A methionine on one of the target's helices lay at the heart of the site, where hydrophobic side chains met a rim of charged ones. The target was a DUF1857-domain-containing protein from Sordariomyceta, and its partner was a helical minibinder of 93 residues. Structures and binding changes alike were computed, not measured in the lab.

Target sequence: MVIINVAYTTAINPPSASPHLNPKQIWAGLQHKVRHAEEFVKPIESCQVLKEEENTVTRQVKFAPGYSNTGKQLATEVCTEYEGVKVNFLQEDGSMIQNIVSEGENGELFLTYVFEWFRDDVKAGSEEEQKLKTQYAPMARMAVHGTLDTLRKMVQDGKIQ

Starting binder sequence: MSKEELKEAHEIVEEAKEQLEERGPKNPSDEMLKDFIEYFIEGYEVYVEWNKELEEKGENASPSDKGMNRFGAGMLEQEMDIVDEYLEEFRSQ

That methionine, Met142, was met by Met75, Leu76 and Glu79 from the binder's third helix, while the second helix ran along the target from Lys131 to His145. Each design was made from, and compared with, the best binder so far, here called the parent.

The first design swapped Gly43 to Val in the second helix and Gly74 to Trp in the third, and predicted engagement fell sharply. Both glycines had only grazed the target, near its Pro138 and Pro43 respectively. The variant could not be placed with confidence, so crowding by the larger side chains remained a conjecture.

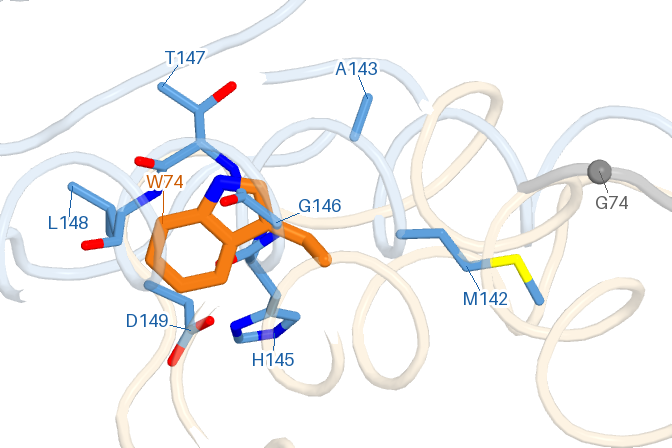
Gly74 to Trp, laid onto the parent's pose near target Met142, His145 and Gly146, with the old side chain gray, the new one orange and the target's residues blue. Here and below, any dashes link polar atoms that lie close in one sampled model; the description keeps to bonds found in a majority of the models.

Against the parent, a design with Lys57 to Tyr and Gly67 to Glu lost heavily on predicted affinity. Tyr57, in the second helix, removed a like-charge pairing with the target's Lys131 but scarcely reached that residue. Glu67 put an acid where the third helix skimmed the target's loop at Tyr67 to Asn69, and found no partner, perhaps paying to shed water without compensation.

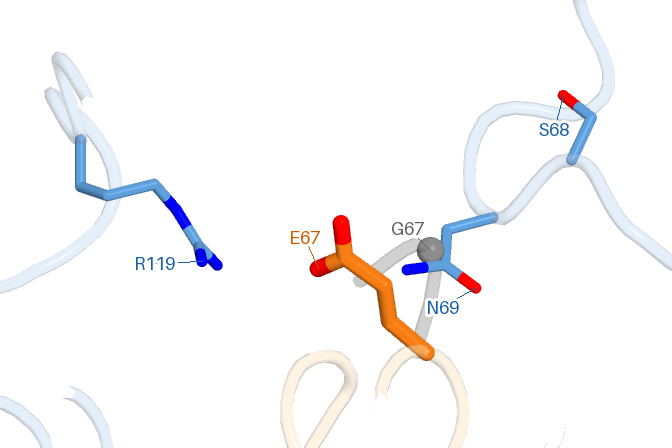
Gly67 to Glu beside target Ser68, Asn69 and Arg119.

Swapping Gly67 to Asp and Arg70 to Val, both in the third helix, made the binder far inferior in the model. The shorter acid also merely brushed the target's Asn69. Val70 kept the arginine's packing on target Tyr67 but lost that on Gly66, and valine favors helices poorly, so either swap could have been responsible.

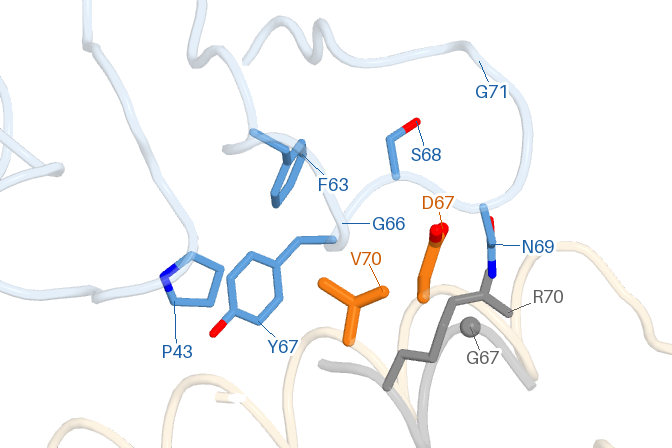
Arg70 to Val and Gly67 to Asp against target Gly66, Tyr67, Ser68 and Asn69.

With Glu53 to Lys and Gly67 to Ser, the complex was predicted to form less readily. Glu53, in the second helix, had made a salt bridge to the target's Lys131 and a hydrogen bond to its Gln135. The lysine traded these for a bridge to target Glu128, the serine made no lasting contact, and the pose shifted. The new ion pair apparently did not offset the other changes.

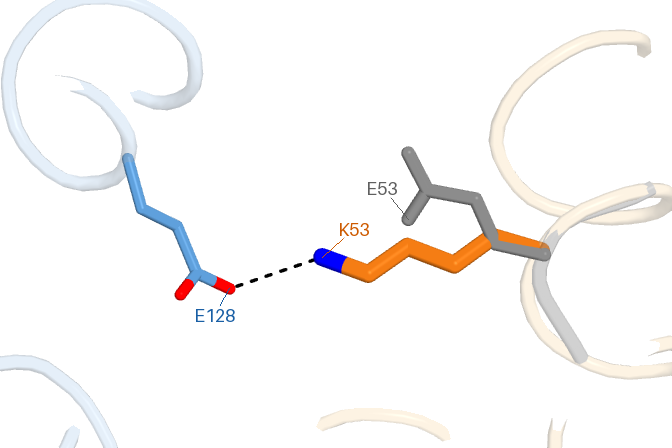
Glu53 to Lys near target Glu128, with the parent laid onto the new pose.

Pro28 to His, together with Ser62 to Gln, badly hurt predicted binding. Pro28, early in the second helix, had lightly touched the target's Ser16, and Ser62, in the loop before the third helix, had hydrogen-bonded to target Arg119 and Asp121. No reliable pose emerged to explain the loss.

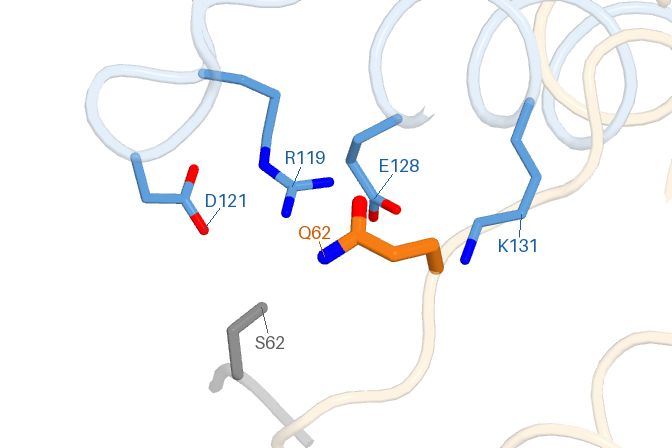
Ser62 to Gln, laid onto the parent's pose near target Arg119 and Asp121.

After Tyr39 to Asp and Glu79 to Gln, computed engagement was comparable to the parent's. In the second helix, Asp39 replaced a backbone hydrogen bond to the target's Arg141 with a salt bridge, a natural pairing for an acid. Gln79, in the third, kept its packing on target Met142 and added a bond to that residue's backbone. The pose shifted and Glu53 lost its bond to target Gln135, so gains and losses may have cancelled. The starting binder remained the parent.

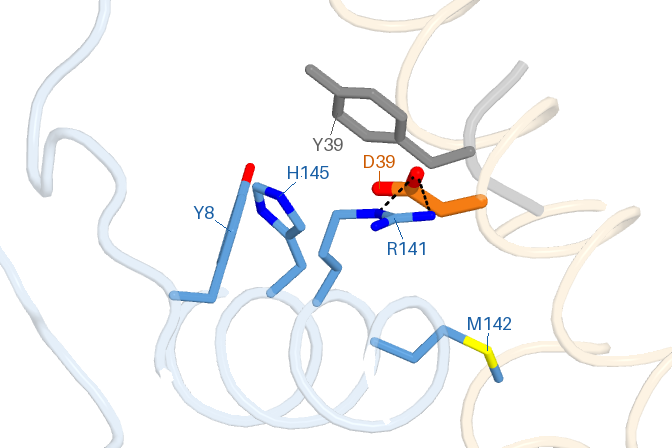
Tyr39 to Asp among target Tyr8, Arg141, Met142 and His145.

The design with Lys26 to Arg and Glu31 to Tyr won on predicted affinity by a wide margin. Neither original residue had held the target. Arg26, in a loop, still did not, and Tyr31, in the second helix, only brushed target Ser16. Elsewhere, Tyr39 exchanged its bond to the target's Arg141 for one to His145, and Val46 gained packing on target Gln135. These modest changes did not explain so large a gain. Both swaps were carried forward in the new parent.

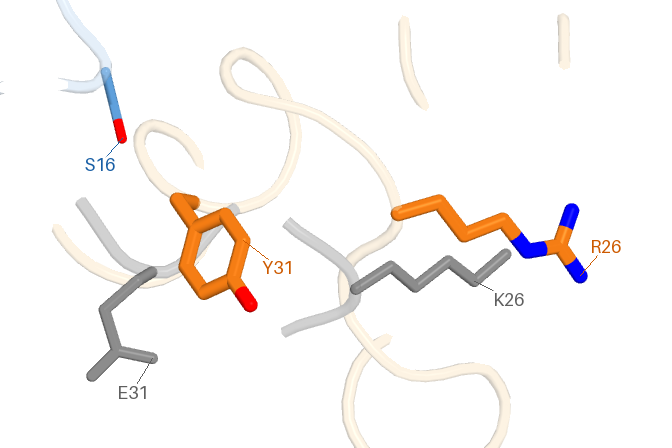
Glu31 to Tyr and Lys26 to Arg, shown with target Ser16.

Gly74 to Asn and Gln78 to Phe, a turn apart in the third helix, left the binder far inferior to this parent in predicted binding. Asn74 packed on the target's Pro43 and Tyr67, and Phe78 on its Lys42 and Gly146. A phenyl ring, however, could not reproduce the glutamine's hydrogen bond to the backbone of Lys42, which may have mattered more than the added packing.

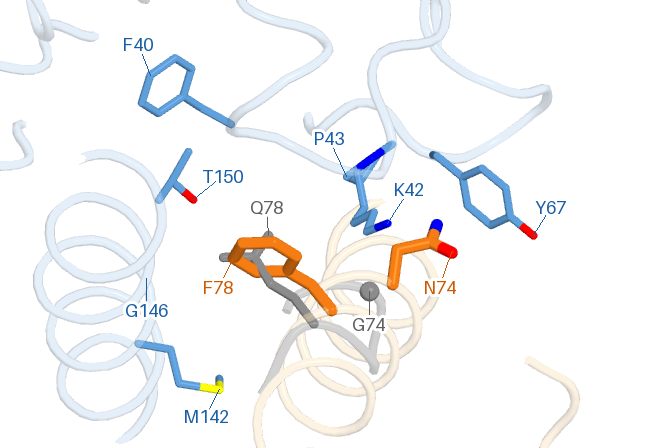
Gln78 to Phe and Gly74 to Asn among target Lys42, Pro43, Tyr67 and Gly146.

When Met32 was swapped to Tyr and Met75 to Trp, the complex was expected to form much less readily. Met32, in the second helix, had packed on the target's Ser16, which the tyrosine only skimmed. Met75 had fitted among target Pro43, Met142 and Ala143. The tryptophan bonded to the backbone of Met142 but lost the other two residues as the pose shifted, suggesting that a rigid ring suited this hollow less well than a flexible chain.

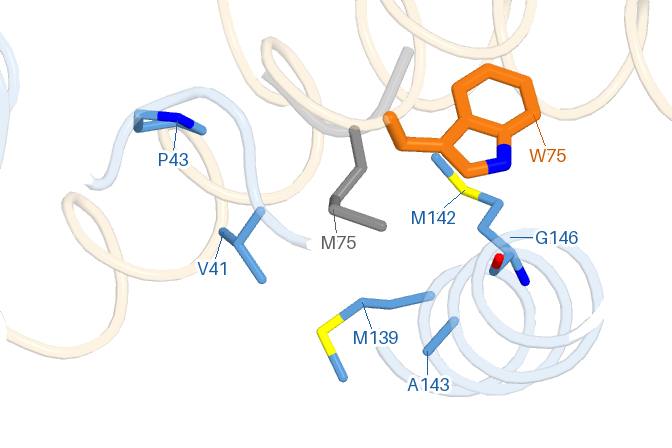
Met75 to Trp among target Pro43, Met142 and Ala143.

Combining Glu53 to Tyr with Gln78 to Ile greatly weakened modelled binding. Tyr53 still packed on the target's Lys131 but hydrogen-bonded to its Glu128 instead of Gln135. Ile78 packed on target Val41 and Lys42 and, like phenylalanine, gave up the backbone bond. Each swap thus removed a polar contact that plausibly helped to align its helix.

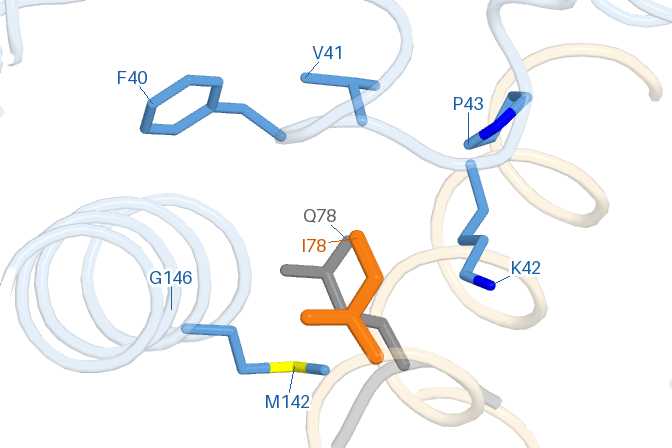
Gln78 to Ile beside target Val41, Lys42 and Pro43.

Phe36 to Tyr and Glu53 to Arg, both in the second helix, sharply reduced predicted engagement. Phe36 had lightly touched the target's His145, and the tyrosine lost that contact. Arg53 bridged to target Glu128 but brought a positive charge close to Lys131, while neighboring Trp50 lost its bond to target Gln135 and its packing on Tyr136 and Met139. Every replacement of Glu53 had now accompanied a loss, though always alongside another swap.

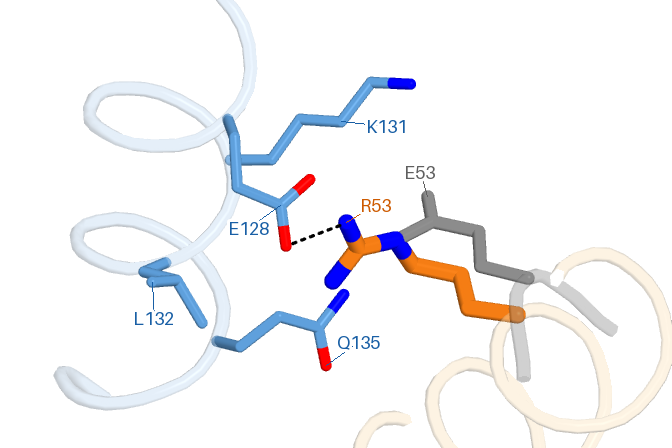
Glu53 to Arg among target Glu128, Lys131, Leu132 and Gln135.

A design with Tyr39 to Trp and Gly43 to Met lost heavily to the parent on computed affinity. Trp39 spread over the target's Arg141, Met142 and His145 but lacked the tyrosine's hydrogen bond to His145, and Met43 packed on target Pro138. Since aspartate had been tolerated at position 39 in the earlier parent, excess bulk on this face of the second helix seemed a likelier cause than the missing hydroxyl.

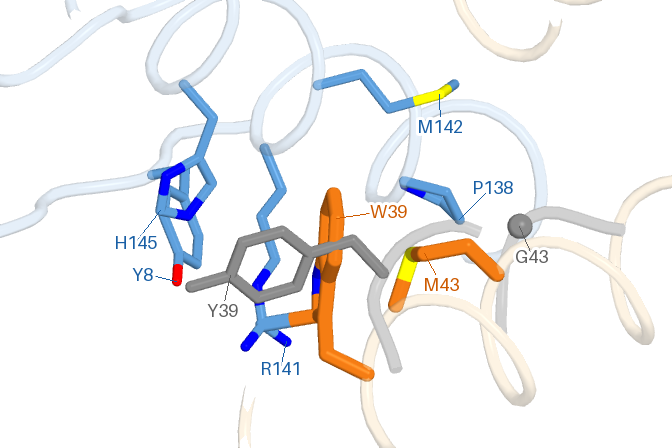
Tyr39 to Trp and Gly43 to Met against target Pro138, Arg141, Met142 and His145.

Lys57 to Glu and Gly74 to Pro left the binder on par with the parent in the model. Glu57 gave up the salt bridge that the lysine had by then formed with the target's Glu128, while Pro74 packed on target Pro43 and Tyr67. Proline usually strains a helix, but its compact ring was apparently accommodated, so position 74 did not strictly require glycine. Neither swap was kept.

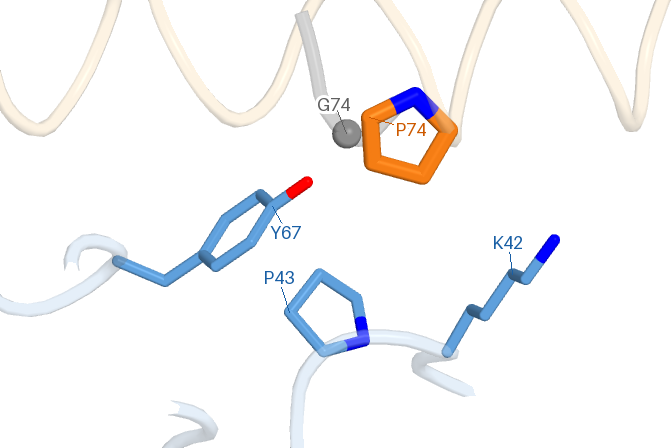
Gly74 to Pro beside target Lys42, Pro43 and Tyr67.

With Pro28 to Gly and Ser64 to Gln, the complex was predicted to form more readily. Gly28 reduced the proline's packing on the target's Ser16 to a light touch, and nearby Met32 gained target Ala17. Gln64, early in the third helix, packed on target Arg119 as the serine had, while Ser62 lost its bond to target Asp121. Glutamine's longer chain and stronger helical preference may have helped, but the contacts gave no clear explanation. This design became the parent.

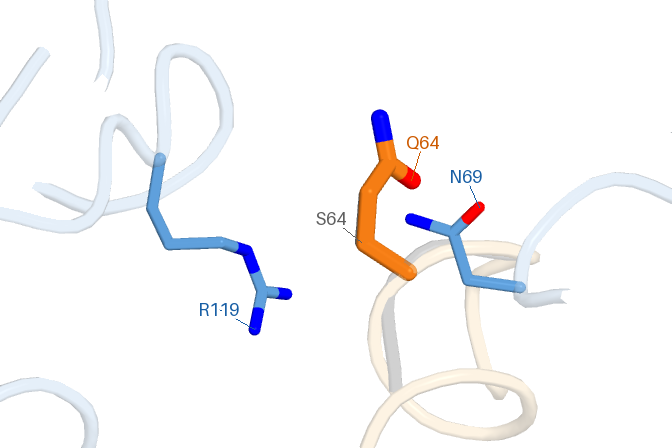
Ser64 to Gln beside target Asn69 and Arg119.

Swapping Gly74 to Val and Met75 to Phe severely hurt predicted binding. Val74 reached the target's Val41, Pro43 and Phe63, whereas Phe75 kept target Met142 and Ala143 but lost Pro43. As with tryptophan, an aromatic ring did not reproduce the methionine's fit, and the branched valine may have added crowding.

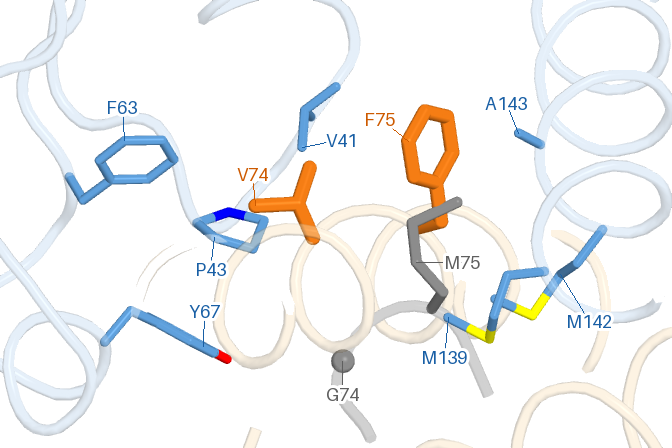
Met75 to Phe and Gly74 to Val among target Val41, Pro43, Phe63, Met142 and Ala143.

Ser62 to Gly with Arg70 to Phe gave modelled engagement much like the parent's. Gly62 lost the hydrogen bond to the target's Arg119, and Phe70 packed on target Gly66 as well as Tyr67. Either the effects offset each other, or neither the serine's bond nor the arginine's charge was essential. The parent was retained.

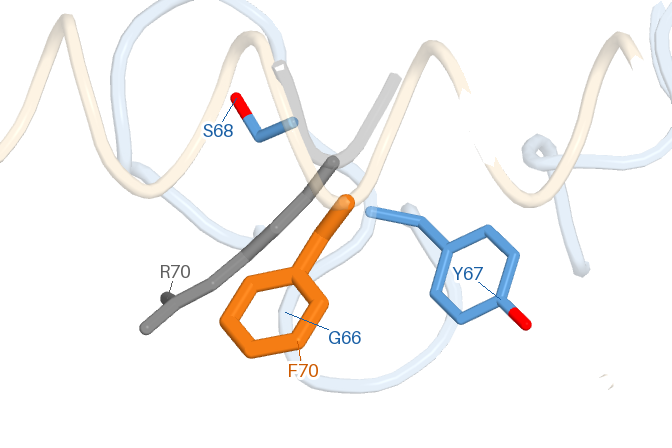
Arg70 to Phe against target Gly66, Tyr67 and Ser68.

The design with Gln64 to Arg and Ala73 to Gly, both in the third helix, roughly tied on predicted affinity. Arg64 formed a salt bridge with the target's Asp93 but placed its charge near target Arg119, an attraction and a repulsion that may have balanced. Gly73 lost only a faint contact with target Tyr67. These swaps were not kept.

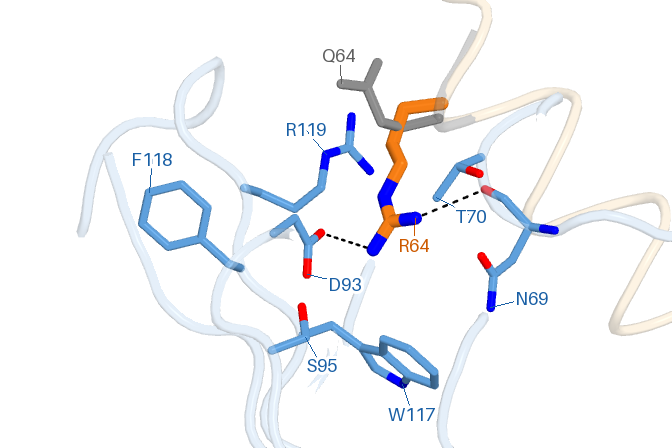
Gln64 to Arg among target Asp93, Trp117 and Arg119.

The best design overall therefore carried Lys26 to Arg, Pro28 to Gly, Glu31 to Tyr and Ser64 to Gln. It was predicted to bind far better than the starting binder, with a confidently modelled interface.

Final binder sequence: MSKEELKEAHEIVEEAKEQLEERGPRNGSDYMLKDFIEYFIEGYEVYVEWNKELEEKGENASPQDKGMNRFGAGMLEQEMDIVDEYLEEFRSQ

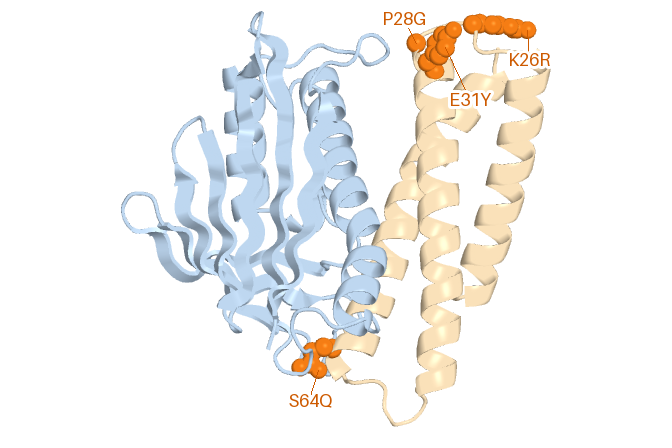
The final complex, with the target pale blue, the binder pale orange and the side chains that differ from the start as orange spheres.

The predictions favored a preserved hydrophobic core, with gains coming from paired swaps at its periphery. The binder's aromatic Trp50 and flexible Met68 covered the target's Tyr136 and Met139, Phe71 met its Val41, Pro43 and Phe63, and Met75 fitted among its Pro43, Met142 and Ala143. Around this core, the model favored an acid at binder position 53, bonded to target Gln135, and glutamine at 78, bonded to the backbone of target Lys42. The binder's Glu42, Asp65, Asp81 and Glu85, none of them varied, answered the target's Arg141, Arg119, Lys42 and Lys153 respectively.

Because swaps came in pairs, the cautions were inferences. The predictions favored glycine at binder positions 43 and 67, and glycine or proline at 74. They disfavored aromatic rings at 75, hydrophobic residues at 78 and positive charge at 53, while positions 39, 57, 62, 64 and 70 each tolerated some change. Above all, they argued against adding bulk where the helices already lay close to the target, or trading an established hydrogen bond for extra packing at position 78.